# Exploring side chains in a minibinder against a Pirellulales protein

The target is a carboxypeptidase regulatory-like domain-containing protein from Pirellulales.

Target sequence: MTLGCSGSGGAGVTGKVTYNGAPVEKGSIAFHPVASGTPFGAPVENGEFKAEKATPGKYRTLVRGMRTDAKPPTREEAGDGPLTPSLDYIAEDAAGNSQEVEIAGNGQTIEIAITGAAVK

Starting minibinder: SRPREFARKLFKKYGLDESYLSIFLIFHDVYMDIFGLDPDDEEFMEILARFMAKKDKKYFRFLSQ

Co-folded model of the target and the binder:
Amino acid sequence: MTLGCSGSGGAGVTGKVTYNGAPVEKGSIAFHPVASGTPFGAPVENGEFKAEKATPGKYRTLVRGMRTDAKPPTREEAGDGPLTPSLDYIAEDAAGNSQEVEIAGNGQTIEIAITGAAVK
Amino acid sequence: SRPREFARKLFKKYGLDESYLSIFLIFHDVYMDIFGLDPDDEEFMEILARFMAKKDKKYFRFLSQ
């Protein structure tokens, strides 16, 4: 809100994401419900994200870091499925990925630090 | 508006869980930005939906895998 700092209108989740100590420049974060809740997510840009609405619940986070050196897959290539791992340099099981978080629905901030293989 | 309606049709076509529609659109927008593609490019959106239908459920919680 340009005129007021309070009253952001709803519960959201903001945060920061790093990979091997560096901000994730382009990517995404998904919050997968563990038991109940609605999946939600946000783009990650320059190591930051803001999900504007979050249903309260326990979630498992999944962060993707997007490679910019791959070509878009063709329909034929997508049928074989080889290109998505080359687009995402953060393994699902990397340390710090797939973490469980409790979302209270009250505008909390989280930090996610992921470590894994060197990005080349 | 039109990308969201098309994505919903794709989710129905490929048996994807519509509760993940907003996450799918976020991924689509990130890929459009990285690849420099027209956000209205229905061919690429369908490629992503087919990929979701065939790949690891952990990333998207697909219903049909």

Every structure and binding effect described here is computed rather than measured.

## Round 1: Y20D

Binder Tyr20, in a loop, hydrogen-bonds to target His32 and rests against both His32 and Pro39. The predicted status of Y20D is diminished affinity versus the starting design. The variant cannot be placed reliably on the target, plausibly because a short, charged aspartate cannot replace the ring's packing. The starting sequence remains the working design.

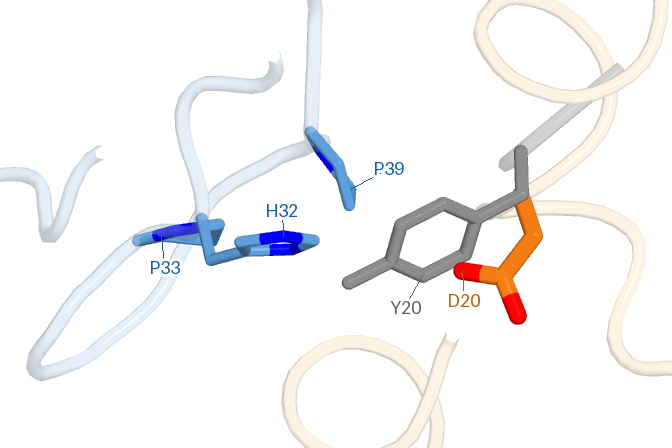
Y20D is shown with the old side chain in gray, the new one in orange, and target His32, Pro33 and Pro39 in blue. Here and below, any dashes link polar atoms that lie close in one sampled model; the description keeps to bonds found in a majority of the models.

## Round 2: S19W+F51N

The binder's loop residue Ser19 touches target Pro39, while Phe51, in helix 3, touches target Thr84. Per the model, S19W+F51N probably leaves affinity about the same. Trp19 adds contacts with target Pro33 and Thr38, and Asn51 hydrogen-bonds to the target's Leu83 backbone, but binder Tyr20 loses its hydrogen bond. Gains and losses may cancel, and neither substitution is kept.

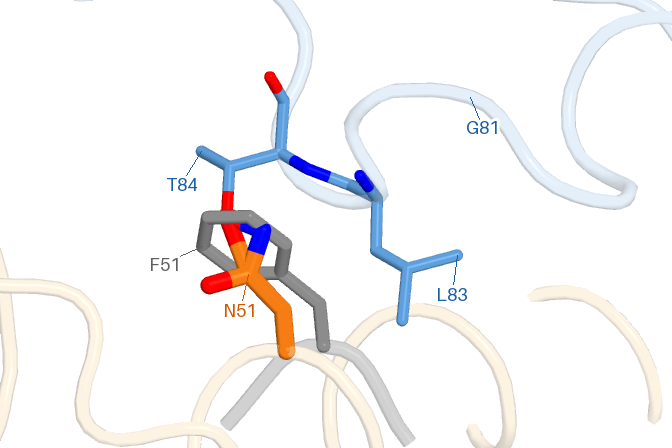
F51N is shown beside target Gly81, Leu83 and Thr84.

## Round 3: K55Y

Binder Lys55, in helix 3, has no lasting contact with the target. When introduced into this binder, K55Y has essentially no effect on predicted binding. Tyr55 lies against target Gly81 and Pro82 and hydrogen-bonds to the Asp80 backbone. Holding this target loop in place may cost as much as the contacts return. Lys55 stays.

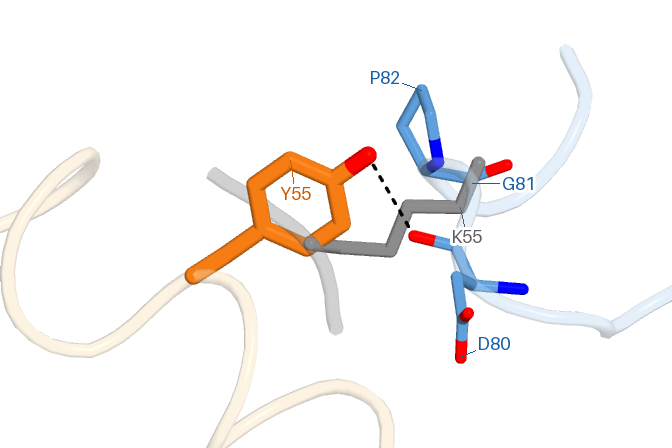
K55Y is shown with target Asp80, Gly81 and Pro82.

## Round 4: Y59F

In helix 4, binder Tyr59 contacts target Leu62, Arg64 and Glu92 and hydrogen-bonds to the Glu92 backbone. With Y59F, computed affinity is retained at roughly the working design's level. Phe59 keeps only the Leu62 contact, which suggests that the hydroxyl contributes little. The substitution is not adopted.

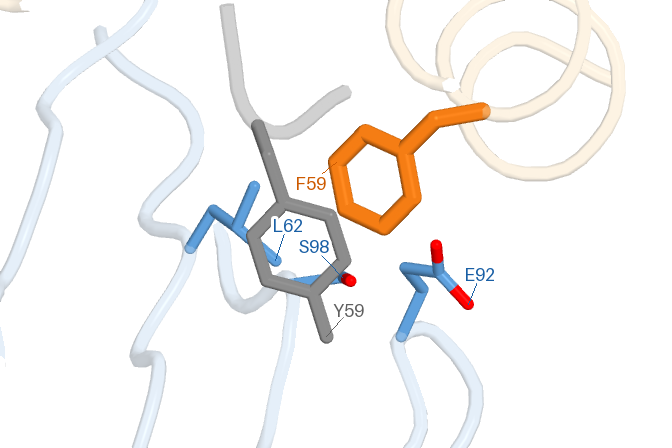
Y59F is shown near target Leu62, Glu92 and Ser98, with the old binder overlaid on the new pose.

## Round 5: F51Y

This substitution adds a hydroxyl to binder Phe51, the helix 3 neighbor of target Thr84. Per the model, F51Y probably boosts affinity for the target. Tyr51 nestles among target Pro73, Ala78, Leu83 and Leu87, and binder Lys54 gains a hydrogen bond to the target's Glu77 backbone. Tyr51 shows no hydrogen bond to the target itself, so the benefit may come from a better-seated ring. F51Y enters the working design.

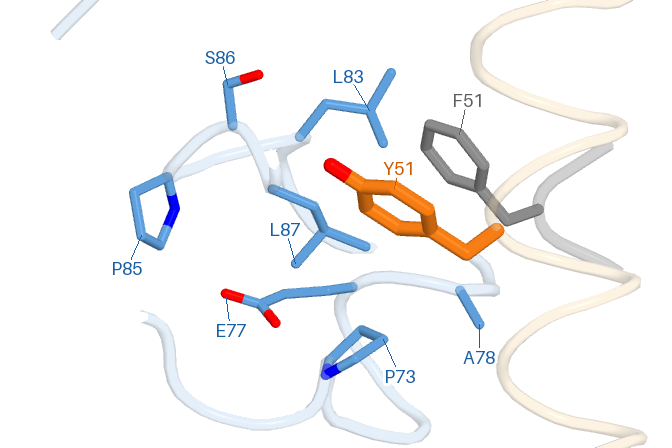
F51Y is shown among target residues including Pro73, Ala78, Leu83 and Leu87.

## Round 6: F27Y

Binder Phe27, in helix 2, now leans on target Arg64 and Met66. Introducing F27Y is predicted to have little effect on binding. Tyr27 hydrogen-bonds to Arg64 and touches target Ser28 but leaves Met66, apparently an even trade of nonpolar contact for polar. The working design is unchanged.

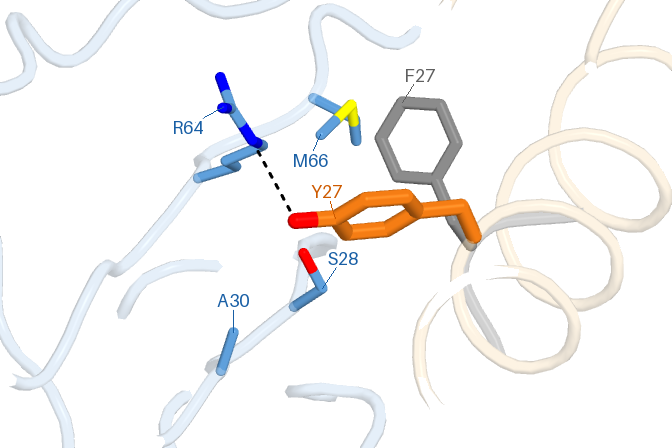
F27Y is shown with target Ser28, Ala30, Arg64 and Met66.

## Round 7: F27N+Y31V

Two rings in binder helix 2 are replaced together. Phe27 contacts target Arg64 and Met66, while Tyr31 contacts target Met66 and Leu87 and hydrogen-bonds to the Leu87 backbone. The predicted status of F27N+Y31V is improved affinity over the working design.

Asn27 hydrogen-bonds to target Ser28, Val31 still reaches Met66 and Leu87, and the binder repositions, giving up some helix 3 contacts. Smaller side chains may let helix 2 settle more comfortably, though neither substitution can be credited alone. Both are carried forward.

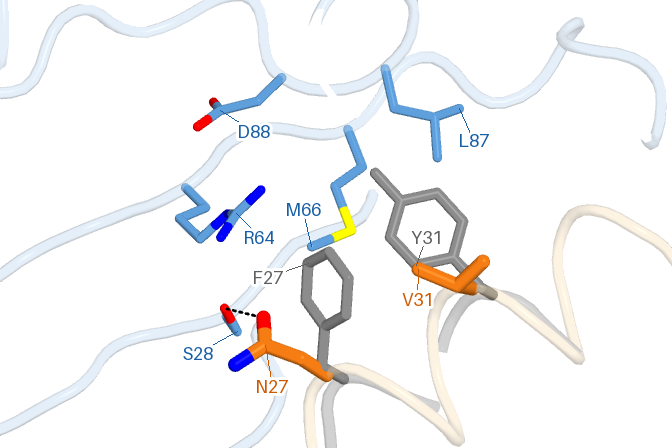
F27N+Y31V is shown with target Ser28, Arg64, Met66, Leu87 and Asp88.

## Round 8: F35L+F62Y

Binder Phe35, in helix 2, lies along target Ala70 through Pro73 and Leu87, while binder Phe62, in helix 4, touches target His32. Per the model, F35L+F62Y probably does not alter affinity appreciably. Leu35 covers less of that loop but reaches target Leu83, and Tyr62 adds target Arg60 and Leu62. One site may compensate for the other. Both phenylalanines stay.

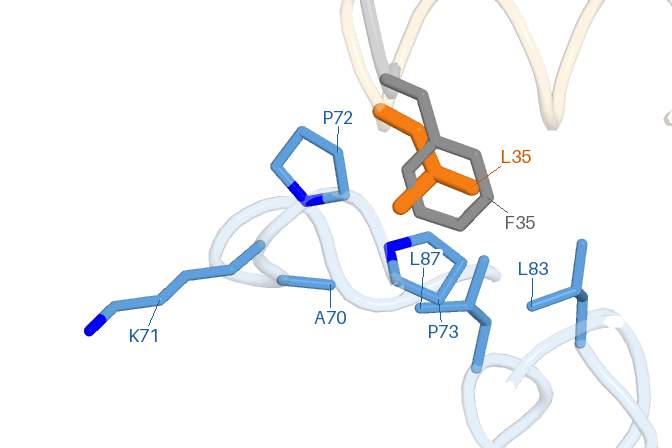
F35L is shown against target Ala70 through Pro73, Leu83 and Leu87.

## Round 9: S64R

Ser64, in the binder's C-terminal tail, makes no persistent target contact. When introduced into this binder, S64R improves predicted binding. The arginine finds no lasting partner either, so direct contacts do not explain the gain. Elsewhere, binder Arg50 forms a salt bridge with target Asp80 and binder Lys57 meets target Glu92, hinting at an indirect effect. S64R joins the working design.

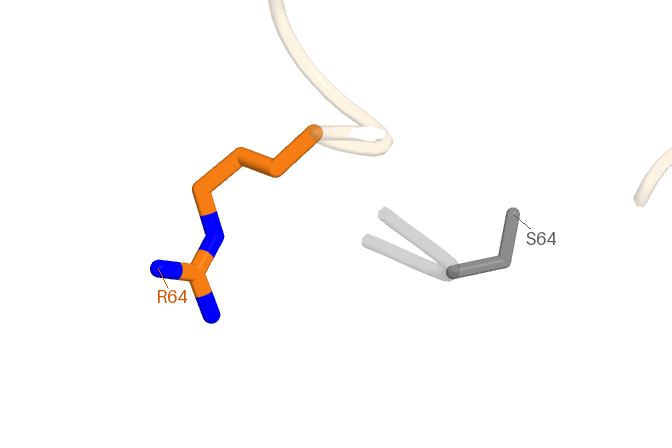
S64R is shown with the old binder overlaid on the new pose and no target residue near enough to draw.

## Round 10: I47W+Y51W

In binder helix 3, Ile47 only grazes target Ala78, and Tyr51 now rests on target Pro82 and Pro85. With I47W+Y51W, computed affinity is diminished versus the working design. Trp47 contacts Ala78 and Trp51 moves to target Leu83, while binder Arg50 loses its salt bridge. Two bulky indoles may fit poorly here, and the pair is set aside.

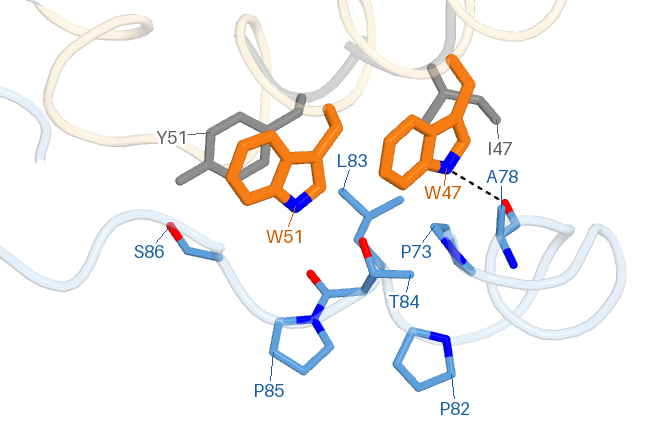
I47W+Y51W is shown among target residues including Ala78, Pro82, Leu83 and Pro85.

## Round 11: K58N

Binder Lys58, in helix 4, forms a salt bridge with target Asp88 and hydrogen-bonds to the backbones of Val63 and Ile90. It also lies against target Leu62, Glu92 and the like-charged Arg64. Per the model, K58N probably lowers affinity sharply. Asn58 holds none of these contacts, and the binder shifts. The site seems to need lysine's reach and positive charge, so Lys58 stays.

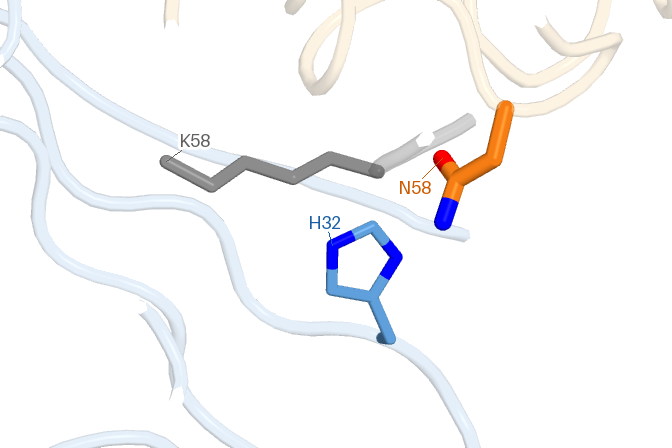
K58N is shown with target His32, the old binder overlaid on the new pose.

## Round 12: I26H

Binder Ile26, in helix 2, covers the target strand at Gly41, Ala42 and Pro43. Introducing I26H is predicted to impair binding severely. No dependable bound arrangement emerges. A polar imidazole probably suits this patch of small, nonpolar residues much less well than a branched hydrocarbon does. Ile26 is kept.

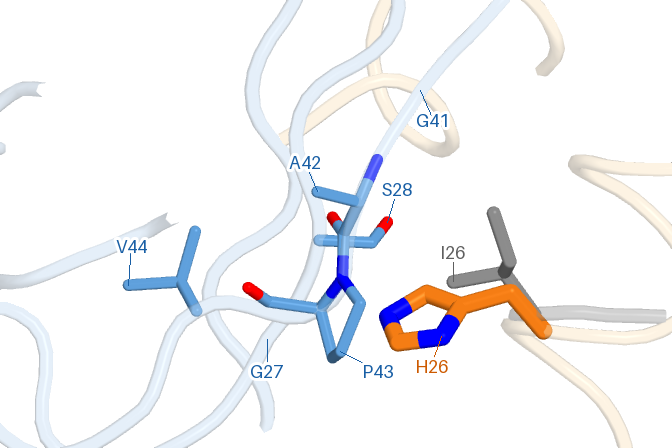
I26H is overlaid on the earlier design's pose, near target residues including Gly41, Ala42 and Pro43.

## Round 13: I26V+N27D

Binder Ile26 spans target Gly41 through Pro43, and its neighbor Asn27 hydrogen-bonds to target Ser28. The predicted status of I26V+N27D is greatly diminished affinity. The shorter Val26 loses Gly41, while Asp27 keeps the hydrogen bond and adds a salt bridge to target Arg64. Thinner packing and a partly buried charge may both contribute. Neither substitution is kept.

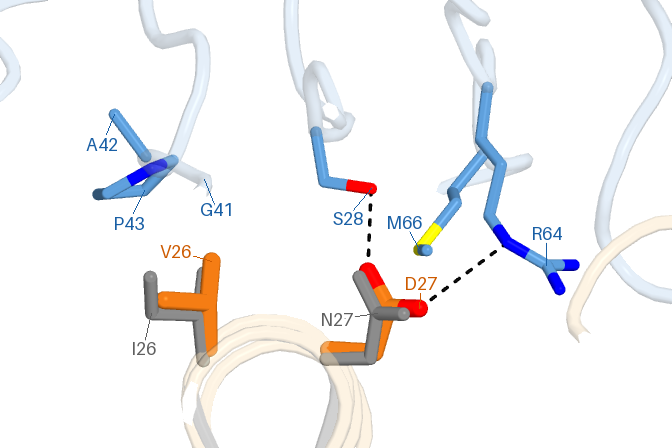
I26V+N27D is shown with target Ser28, Gly41 through Pro43, Arg64 and Met66.

## Round 14: D33Y

Binder Asp33, in helix 2, sits against target Lys26 and forms a salt bridge with it. Per the model, D33Y probably lowers affinity for the target. Tyr33 still touches the lysine but cannot pair with its charge, which likely accounts for the decline. Asp33 remains.

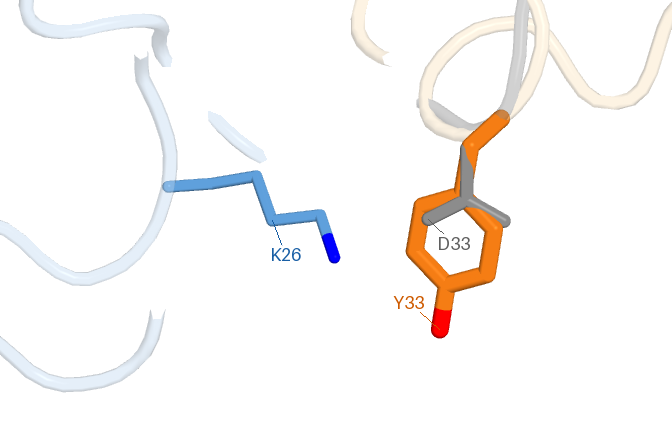
D33Y is shown beside target Lys26.

## Round 15: D56F+F62R

The binder's loop residue Asp56 forms a salt bridge with target Arg64, and binder Phe62 now contacts target His32, Arg60 and Leu62. When introduced together, D56F+F62R impairs modelled binding. Phe56 touches Arg64 without balancing its charge, binder Arg62 merely brushes target Pro33, and the pose changes. Either the lost salt bridge or the lost aromatic packing could be responsible. The pair is dropped.

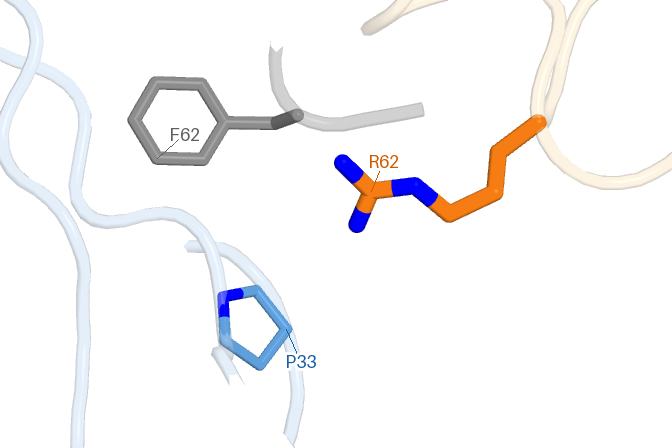
F62R is shown near target Pro33, with the old binder overlaid on the new pose.

## Round 16: R61K

Binder Arg61, in helix 4, touches target Glu92 and hydrogen-bonds to target Ser98. With R61K, predicted affinity falls below that of the working design. Lys61 gains a salt bridge to Glu92 but loses Ser98, and the link between binder Arg50 and target Asp80 disappears. Arginine's longer reach and broader hydrogen-bonding group may matter here, and Arg61 stays.

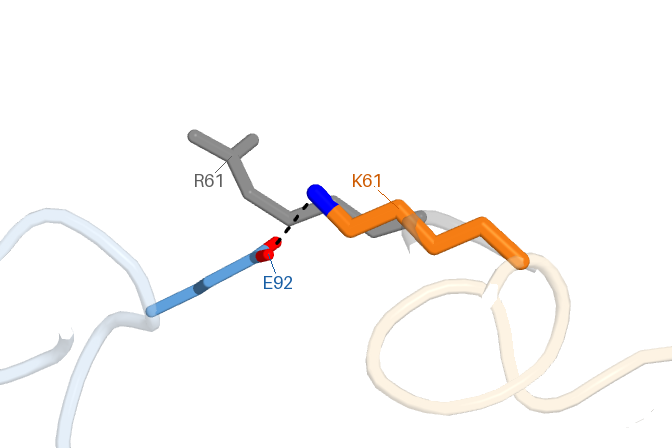
R61K is shown beside target Glu92, with the old binder overlaid on the new pose.

## Round 17: N27D

Binder Asn27, the hydrogen-bond partner of target Ser28, now changes alone. Per the model, N27D probably lowers affinity. Asp27 keeps that bond and adds a salt bridge to target Arg64, so the contacts do not explain the loss. Stripping water from the carboxylate may cost more than the bridge repays. The steeper drop in round 13 suggests that I26V adds its own penalty. Asn27 is kept.

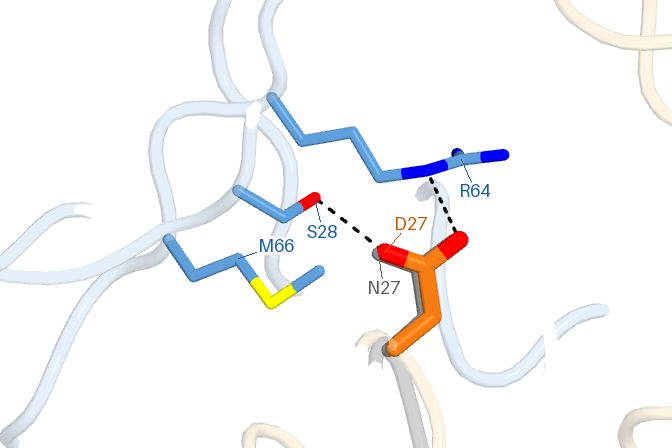
N27D is shown with target Ser28, Arg64 and Met66.

## Round 18: I34N

Binder Ile34, in helix 2, fits against target Lys26, Met66 and Thr68. Introducing I34N is expected to impair binding. Asn34 loses Thr68, and the binder moves, separating its Val31 from target Leu87 and its Phe35 from target Pro73. An amide is probably a poor partner for the nonpolar surface around Met66. Ile34 remains.

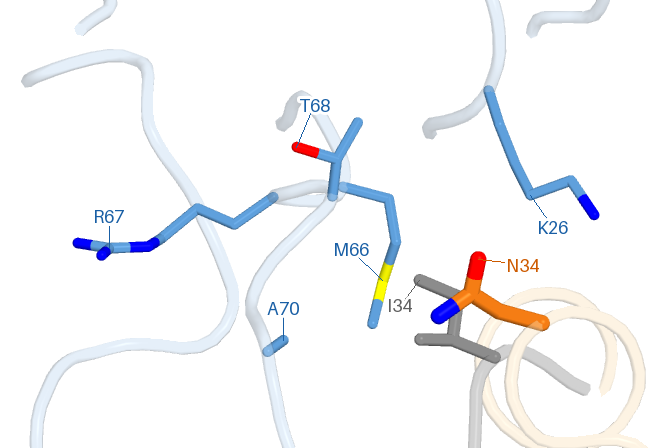
I34N is shown among target residues including Lys26, Met66 and Thr68.

## Round 19: D56N

This substitution neutralizes binder Asp56, the salt-bridge partner of target Arg64, while nearly preserving its shape. The predicted status of D56N is greatly diminished affinity. Asn56 only skims target Arg64 and Asp88, and several distant contacts loosen. The negative charge appears important, perhaps because it offsets target Arg64 close to binder Lys58. The contacts leave unclear why round 15, which also removes this charge, costs less. Asp56 stays.

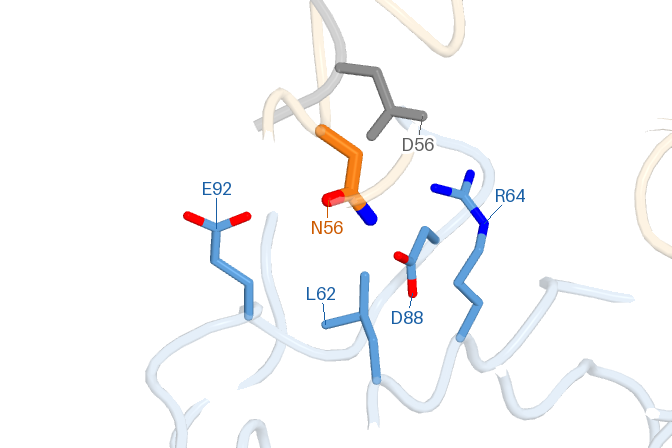
D56N is shown with target Leu62, Arg64, Asp88 and Glu92.

## What this target wants from a binder

The best design in the series carries F27N+Y31V+F51Y+S64R. Its predicted binding is far better than that of the starting design, and its interface is modelled with confidence.

Final sequence: SRPREFARKLFKKYGLDESYLSIFLINHDVVMDIFGLDPDDEEFMEILARYMAKKDKKYFRFLRQ

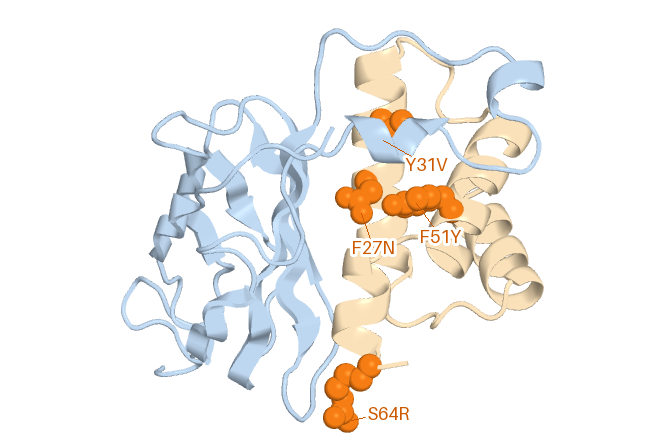
The final complex is shown with the target in pale blue, the binder in pale orange and the side chains that differ from the start as orange spheres.

Along binder helix 2, the predictions favor nonpolar packing with a few well-placed polar groups. Ile26 covers target Gly41 through Pro43, Ile34 meets target Met66, and an acidic Asp33 pairs with target Lys26. The compact, neutral combination of Asn27 and Val31 is preferred to two aromatic rings. In the preceding loop, Tyr20 suits target His32 and Pro39.

Around helix 4, the predictions favor specific charges with the necessary reach: Asp56 for target Arg64, Lys58 for target Asp88 and the nearby backbone, and Arg61 for target Ser98. An aromatic ring at binder position 62 also seems suitable, though it is never varied alone. Tyrosine is favored over phenylalanine at binder position 51, and arginine over serine at 64, the latter without an evident direct contact.

The changes to avoid, according to the predictions, are chiefly neutralizing binder Asp56 or Lys58 and replacing Ile26. Aspartate at 20 or 27, asparagine at 34 and paired tryptophans at 47 and 51 are also disfavored. An extra hydrogen bond or salt bridge is not enough by itself, since K55Y, F27Y, R61K and N27D each add one without improving predicted affinity.